# A minibinder against a Deinococci Roadblock/LAMTOR2 domain

A phenylalanine next to the C terminus marks this site on a Roadblock/LAMTOR2 domain-containing protein from Deinococci. Around it lie aliphatic side chains, the N-terminal segment and loops bearing aspartates.

Target sequence: MTNLEDILGRLATRLVGCRVAAVAAMDGLLVERYPAEGEGPEVQRAPGAAELEHVAADLTSSLSLLAGEISRQLGSRIDEVIALGESGGYLARRVGDDLFCFVMVNANADLGSVRREVEGVCRELAAVFA

Starting binder, 85 residues: DEEEKFKLWRQLMFKLAKRLYELAEQNDDVDKFMAVFDRFMRLAHKYKKNSGDDDAPVFDKFVEVMEEFREEYLEEEEEIEEKKQ

Computed backbone of the complex, before any changes:
Amino acid sequence: MTNLEDILGRLATRLVGCRVAAVAAMDGLLVERYPAEGEGPEVQRAPGAAELEHVAADLTSSLSLLAGEISRQLGSRIDEVIALGESGGYLARRVGDDLFCFVMVNANADLGSVRREVEGVCRELAAVFA
Amino acid sequence: DEEEKFKLWRQLMFKLAKRLYELAEQNDDVDKFMAVFDRFMRLAHKYKKNSGDDDAPVFDKFVEVMEEFREEYLEEEEEIEEKKQ
Repeated sequence: MTNLEDILGRLATRLVGCRVAAVAAMDGLLVERYPAEGEGPEVQRAPGAAELEHVAADLTSSLSLLAGEISRQLGSRIDEVIALGESGGYLARRVGDDLFCFVMVNANADLGSVRREVEGVCRELAAVFA
Repeated sequence: DEEEKFKLWRQLMFKLAKRLYELAEQNDDVDKFMAVFDRFMRLAHKYKKNSGDDDAPVFDKFVEVMEEFREEYLEEEEEIEEKKQ
């Protein structure tokens, strides 16, 4: 019972409003996702493969961005990116140097829960991969 | 627990290898292929450093196959570029 799809499945089903949970490499490569394209109820229907690849690439750019003064003030790299809009959002968090975990959520999601659950999964994955 | 880690590592490495084959098949972004390949090798190093395990010979062969694949892909790409000139 120990594969990436199972880990992501537990994450996705624990989060209200989750459309998809995924792991990607820091070069923008999608490694695994849950659920598969088009699955789920209409209000949290999982995105298509092309859409998810574009999201992964954009999140990689955001996590890799060295924002001058912000990076200097942080004293470290960016480890988490949150993007929220009226209809939902994305949260991505690094897993060591090479990977990140992210979710796409709709407007029903609770940000505190999303952050907590993604952080927990990232700790689990980092214990393996970092 | 260690068995669980090995399963996850192998799954990760397999998925990266599969993606490398897909990138080479598309053959439209050599730089992306090289970036993903460099990451594959970095993660392979971490796995071997952390494991010292029963799979090491099989994993070493897997990495060797992927290095040969990279060489073949880059040679074919170079030949294609030369023919365009």

Every structure and every effect on binding described here came from computation, not from experiment. Each step changed the binder and was compared with the parent, the best design up to that point. Changed residues are the binder's, and the residues they touched are the target's.

## The acidic loops and the two termini

Step 1 changed Arg39 to Asp and Lys46 to Arg in helix 2. Both had formed salt bridges with target Asp98, and Arg39 also paired with Asp27 and lay against Met26. Predicted affinity fell. Arg46 bridged Asp97 and Asp98, but Asp39 put a negative charge beside Asp27, and this reversal probably outweighed the gain.

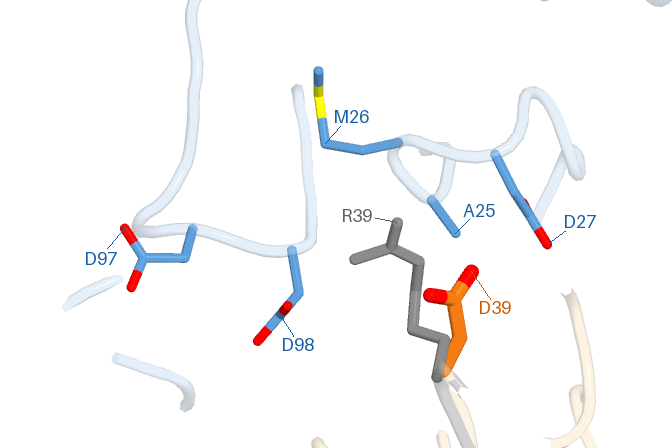
Arg39 to Asp, with the old side chain gray, the new one orange, and target residues including Asp27 and Asp98 blue. In every panel, a dashed line is a polar contact in that particular model; the description keeps to bonds found in a majority of the models.

Step 2 changed Leu8 to Phe and Arg19 to Lys in helix 1. Leu8 had nestled among target Asn3, Leu4, Ile7, Val128 and Phe129, while Arg19 lay on Leu29. The modelled interaction became much weaker, with no reliable placement of the binder. A ring may have been too bulky at position 8, though the lysine could also have contributed.

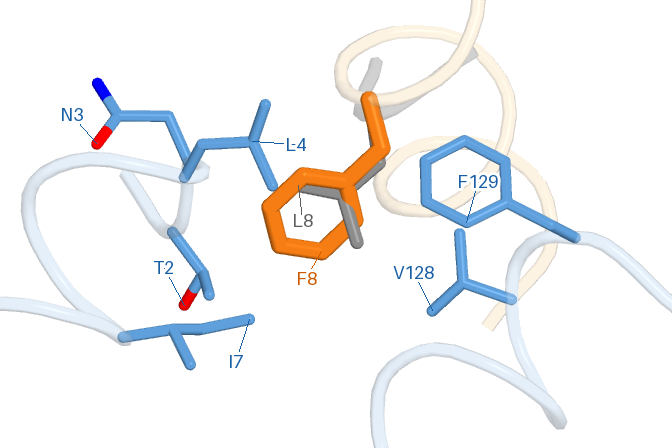
Leu8 to Phe among target Leu4, Ile7, Val128 and Phe129.

In step 3, Glu4 to Asp altered a residue that grazed target Thr2, and Leu8 to Ala shortened the same enclosed leucine. The predicted effect was negative. Asp4 touched Met1, Ala8 retained only Phe129, and binder Lys46 lost its salt bridge. Alanine probably left the hydrophobic patch underfilled.

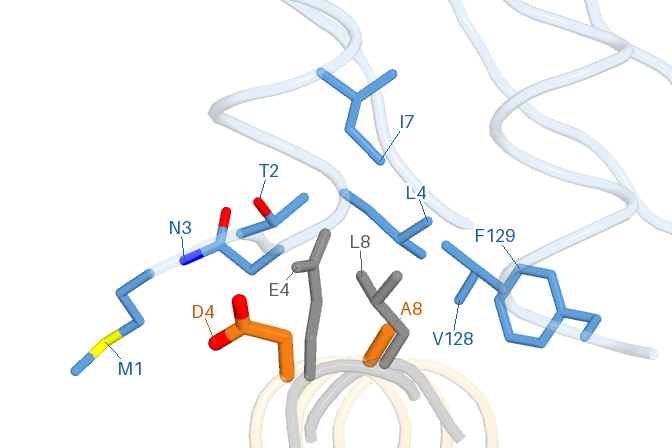
Leu8 to Ala and Glu4 to Asp near target Met1, Thr2 and Phe129.

Step 4 paired Glu4 to Leu, beside target Thr2, with Trp9 to Met. The tryptophan had covered Val128 and Phe129 and hydrogen bonded to the Val128 backbone. Predicted affinity fell sharply, and the binding mode became uncertain. Methionine's side chain cannot donate that bond, a plausible cause that this pair did not isolate.

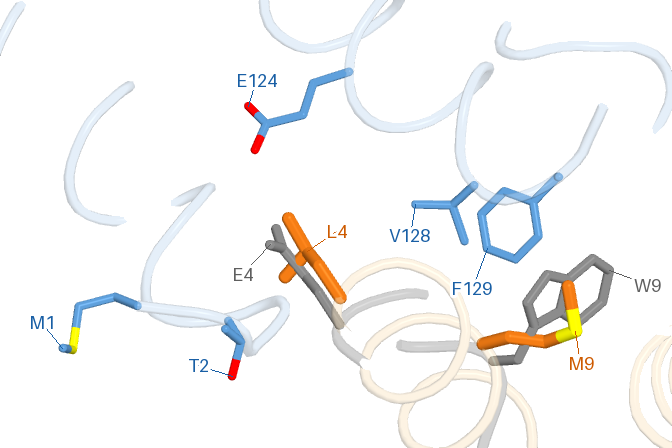
Trp9 to Met and Glu4 to Leu near target Thr2, Val128 and Phe129.

Step 5 combined Val36 to Ile, in light contact with target Asp27 and Leu29, and Arg39 to Ala, at the residue bridging Asp27 and Asp98. The modelled interaction weakened. Ile36 rested on Leu29, but Ala39 merely touched Asp27. The extra packing apparently could not replace the charge pairing.

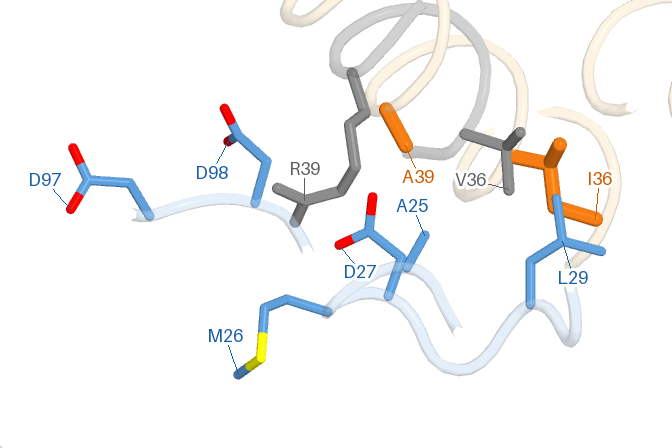
Arg39 to Ala and Val36 to Ile near target Asp27, Leu29 and Asp98.

Step 6 changed Leu8 to Thr, in the patch around target Ile7 and Phe129, and Arg39 to Val, opposite the aspartates. The predicted effect was strongly negative, leaving no trustworthy complex. Threonine is smaller and more polar than leucine, and valine forms no salt bridges, so either could have been responsible.

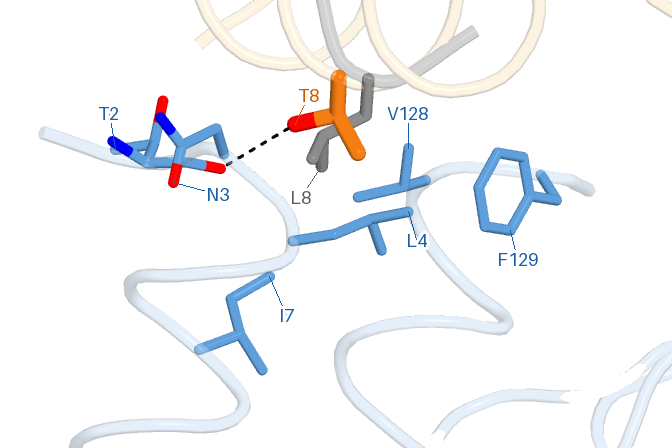
Leu8 to Thr beside target Leu4, Ile7 and Phe129.

Step 7 made one change, Trp9 to Val, over target Val128 and Phe129. Predicted affinity dropped steeply, and the binder had no dependable position. Short and without a side-chain donor, valine probably could neither cover Phe129 nor bond to the Val128 backbone.

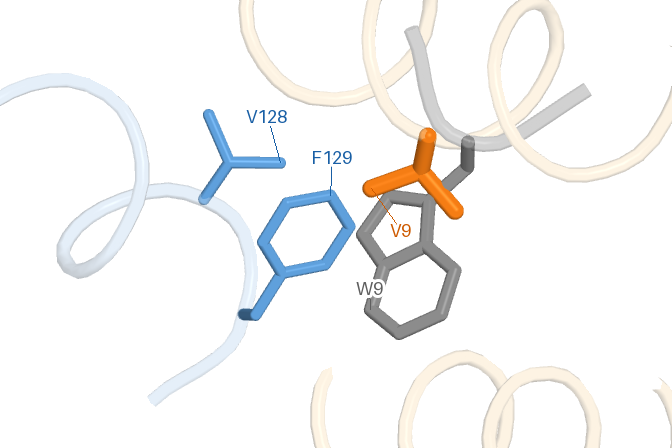
Trp9 to Val opposite target Val128 and Phe129.

## Helix 1 and the Leu29 loop

Step 8 changed Glu4 to Leu, at the fringe near target Thr2, and Arg19 to Tyr, on Leu29. The modelled interaction got weaker. Leu4 of the binder lay against Thr2 and Tyr19 kept Leu29, so the contacts offered little explanation. Losing a positive charge near target Glu53 may have mattered.

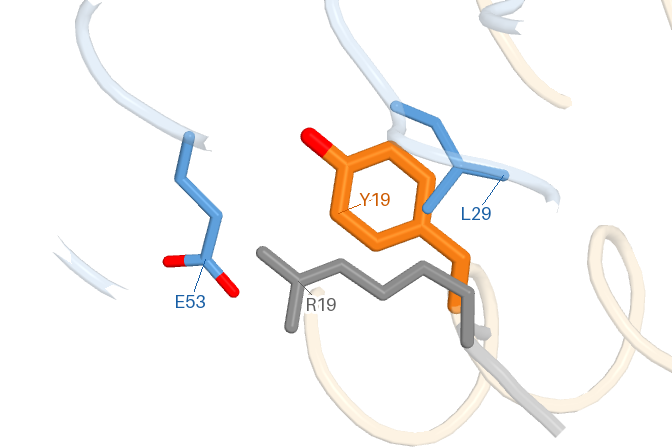
Arg19 to Tyr near target Leu29 and Glu53.

Step 9 changed Leu23 to Lys, a position with no persistent target contact. The predicted effect was nevertheless strongly negative, and the docking became unreliable. No lost contact accounted for this; the leucine may have supported the packing between the binder's helices.

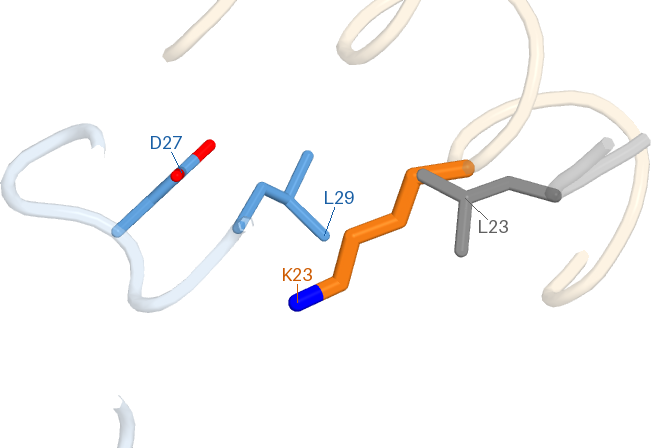
Leu23 to Lys near target Asp27 and Leu29.

Step 10 brought together Arg19 to His and Leu43 to Pro, whose original side chains lay on target Leu29 and Asp98, respectively. Predicted affinity fell a long way, without a credible bound arrangement. Proline interrupts helical hydrogen bonding and likely distorted helix 2, although the histidine's share was unknown.

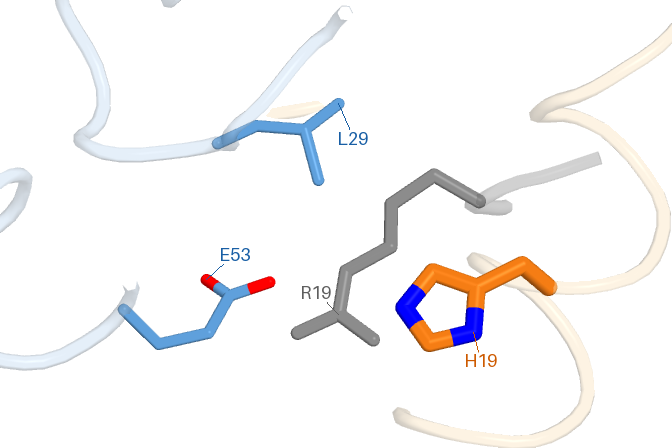
Arg19 to His, with the variant laid onto the earlier design's pose, near target Leu29 and Glu53.

Step 11 changed Gln11 to Leu and Arg19 to Gln. Gln11 had touched target Asn3 and Leu4 and hydrogen bonded to the Leu4 backbone, while Arg19 rested on Leu29. The modelled interaction was far weaker and its geometry unresolved. Losing either the polar group at 11 or the charge at 19 could have explained it.

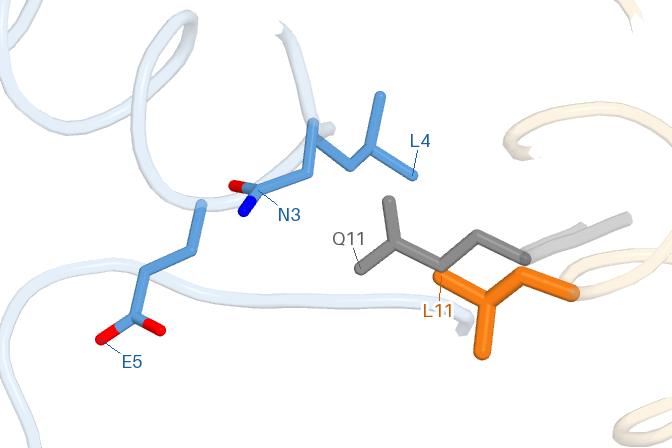
Gln11 to Leu beside target Asn3, Leu4 and Glu5.

In step 12, Leu8 to Tyr enlarged the residue between the target's termini, and Leu43 to Arg replaced the leucine against Asp98. The predicted effect was severely negative, and no convincing complex emerged. As with phenylalanine, crowding at position 8 was plausible, but Arg43 could also have disturbed the binder's packing.

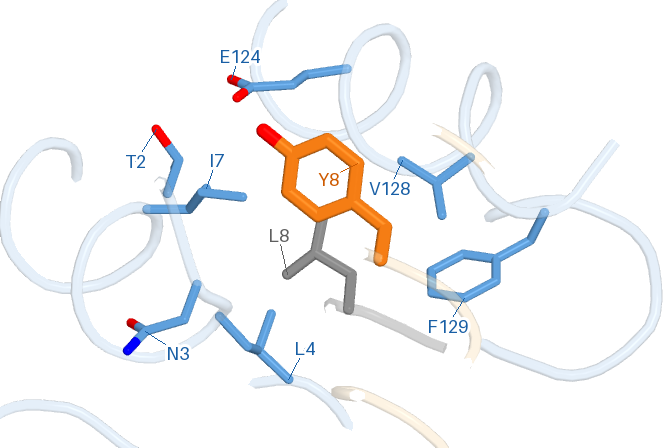
Leu8 to Tyr among target Leu4, Ile7, Val128 and Phe129.

Step 13 changed only Leu16 to Ala, trimming a side chain that lay on target Leu29. Predicted affinity declined. Ala16 made no lasting contact, suggesting that leucine's length had provided useful hydrophobic cover.

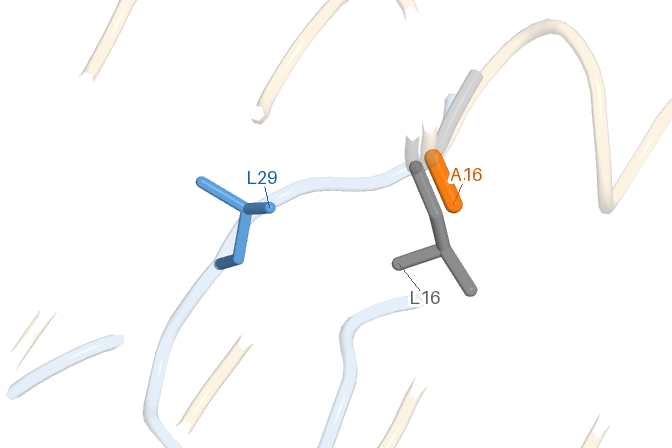
Leu16 to Ala opposite target Leu29.

## The rim and the hydrophobic center

Step 14 changed Gln11 to Asp, beside target Asn3 and Leu4, and Leu20 to Ile, which had no regular target contact. The modelled interaction got stronger, and this design became the parent. Asp11 kept Asn3 and the bond to the Leu4 backbone, while Ile20 stayed clear of the target. Binder Arg19 gained a bond to the Leu30 backbone and binder Val36 settled on Leu29, although Leu8 and Leu12 lost some packing. A small reseating may have helped, but neither change could be credited alone.

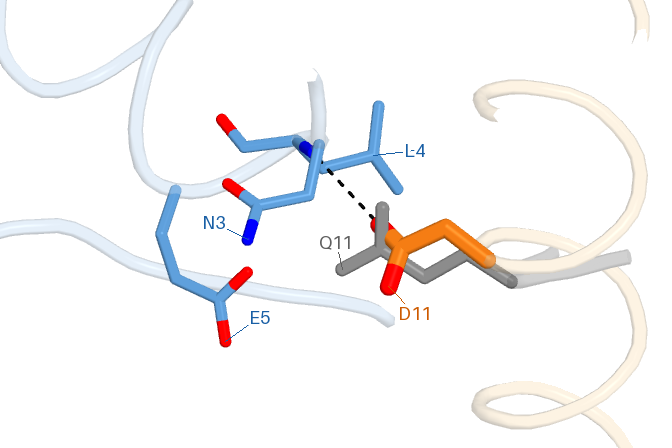
Gln11 to Asp beside target Asn3, Leu4 and Glu5.

Step 15 changed Leu12 to Ile, against target Leu99 and Phe129, and Arg42 to Lys, at a salt bridge with Asp98. Though both were conservative, predicted affinity fell. Ile12 kept only Phe129, Lys42 disengaged, and binder Trp9 lost its bond to Val128. Branching and reach seemed to matter beyond hydrophobicity and charge.

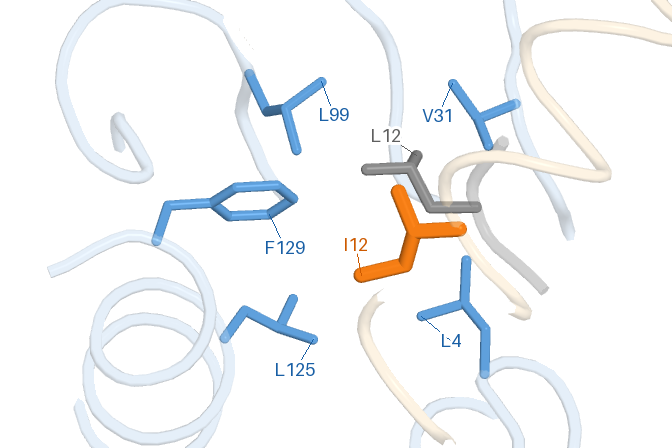
Leu12 to Ile near target Val31, Leu99 and Phe129.

Step 16 changed Lys32 to Phe in helix 2, where the lysine had only brushed target Asp27. The predicted effect was positive, and Phe32 was carried forward. The ring lay against Asp27, binder Leu8 regained target Leu4, and binder Leu23 reached Leu29. A broad, rigid side chain probably covered this loop better than a mobile lysine, despite the opposite charges lysine and aspartate carry.

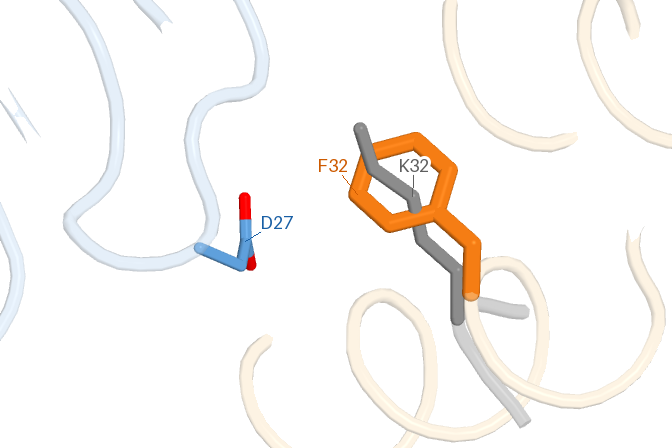
Lys32 to Phe beside target Asp27.

Step 17 repeated Leu16 to Ala in the new parent, where the leucine only skimmed target Leu29 and Val31. Again the modelled interaction weakened. Ala16 was out of contact; binder Phe40 reached Ala25 and Leu99, but Lys15 lost Val31 and Lys46 its salt bridge. Even a lightly touching leucine apparently helped seat its neighbors.

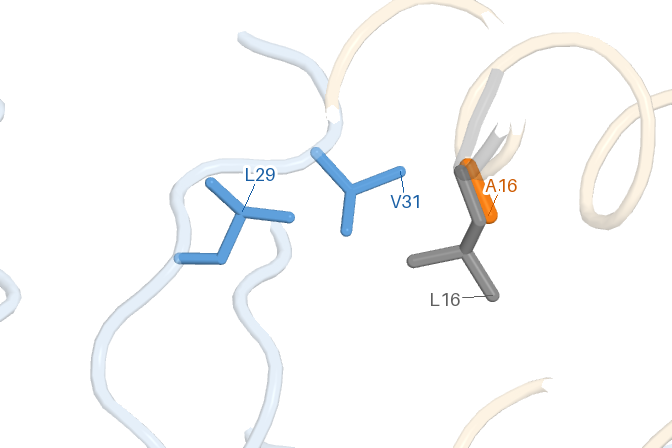
Leu16 to Ala near target Leu29 and Val31.

Step 18 changed Lys7 to Leu, on target Thr2, and Trp9 to Arg, over Val128 and Phe129. Predicted affinity rose, and both changes were kept. Leu7 remained on Thr2, and Arg9 preserved the Phe129 contact and the bond to the Val128 backbone. Arginine, like tryptophan but unlike methionine or valine, has a side-chain donor, which may explain its tolerance here. The gain could not be assigned to either change, and it came despite binder Asp11 now lying near the like-charged target Glu5.

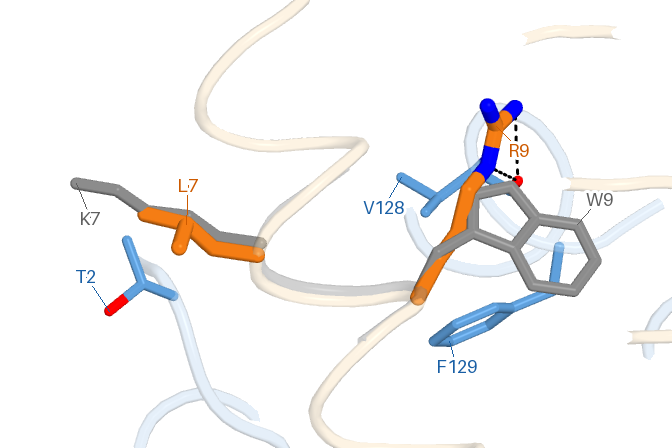
Trp9 to Arg and Lys7 to Leu near target Thr2, Val128 and Phe129.

## What the target wants from a binder

The best design came from step 18 and carried Lys7 to Leu, Trp9 to Arg, Gln11 to Asp, Leu20 to Ile and Lys32 to Phe. Its interface was confidently modelled, and its predicted binding was far stronger than the starting binder's.

Final binder: DEEEKFLLRRDLMFKLAKRIYELAEQNDDVDFFMAVFDRFMRLAHKYKKNSGDDDAPVFDKFVEVMEEFREEYLEEEEEIEEKKQ

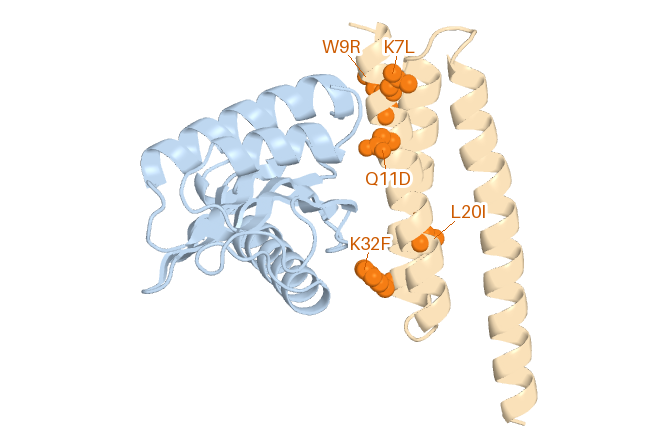
The final complex, with the target pale blue, the binder pale orange and side chains that differ from the start as orange spheres.

On helix 1, the predictions favored leucines at 8 and 12 against target Phe129 and its hydrophobic neighbors, with another at 16 near Leu29. They favored a long hydrogen-bond donor at 9 for the Val128 backbone and a polar acceptor at 11 for the Leu4 backbone. Binder Lys15 and Arg19 supplied positive charge, finally pairing with target Glu5 and Glu32, and with Glu53, respectively.

On helix 2, the predictions favored arginines at 39 and 42 facing the Asp27 and Asp98 loops, and phenylalanine at 32 against Asp27.

They disfavored valine at 9, alanine at 16 and lysine at 23, each tested alone. Evidence from paired changes also argued against rings or small residues at 8, replacing Arg19, neutral or acidic residues at 39, and proline within helix 2.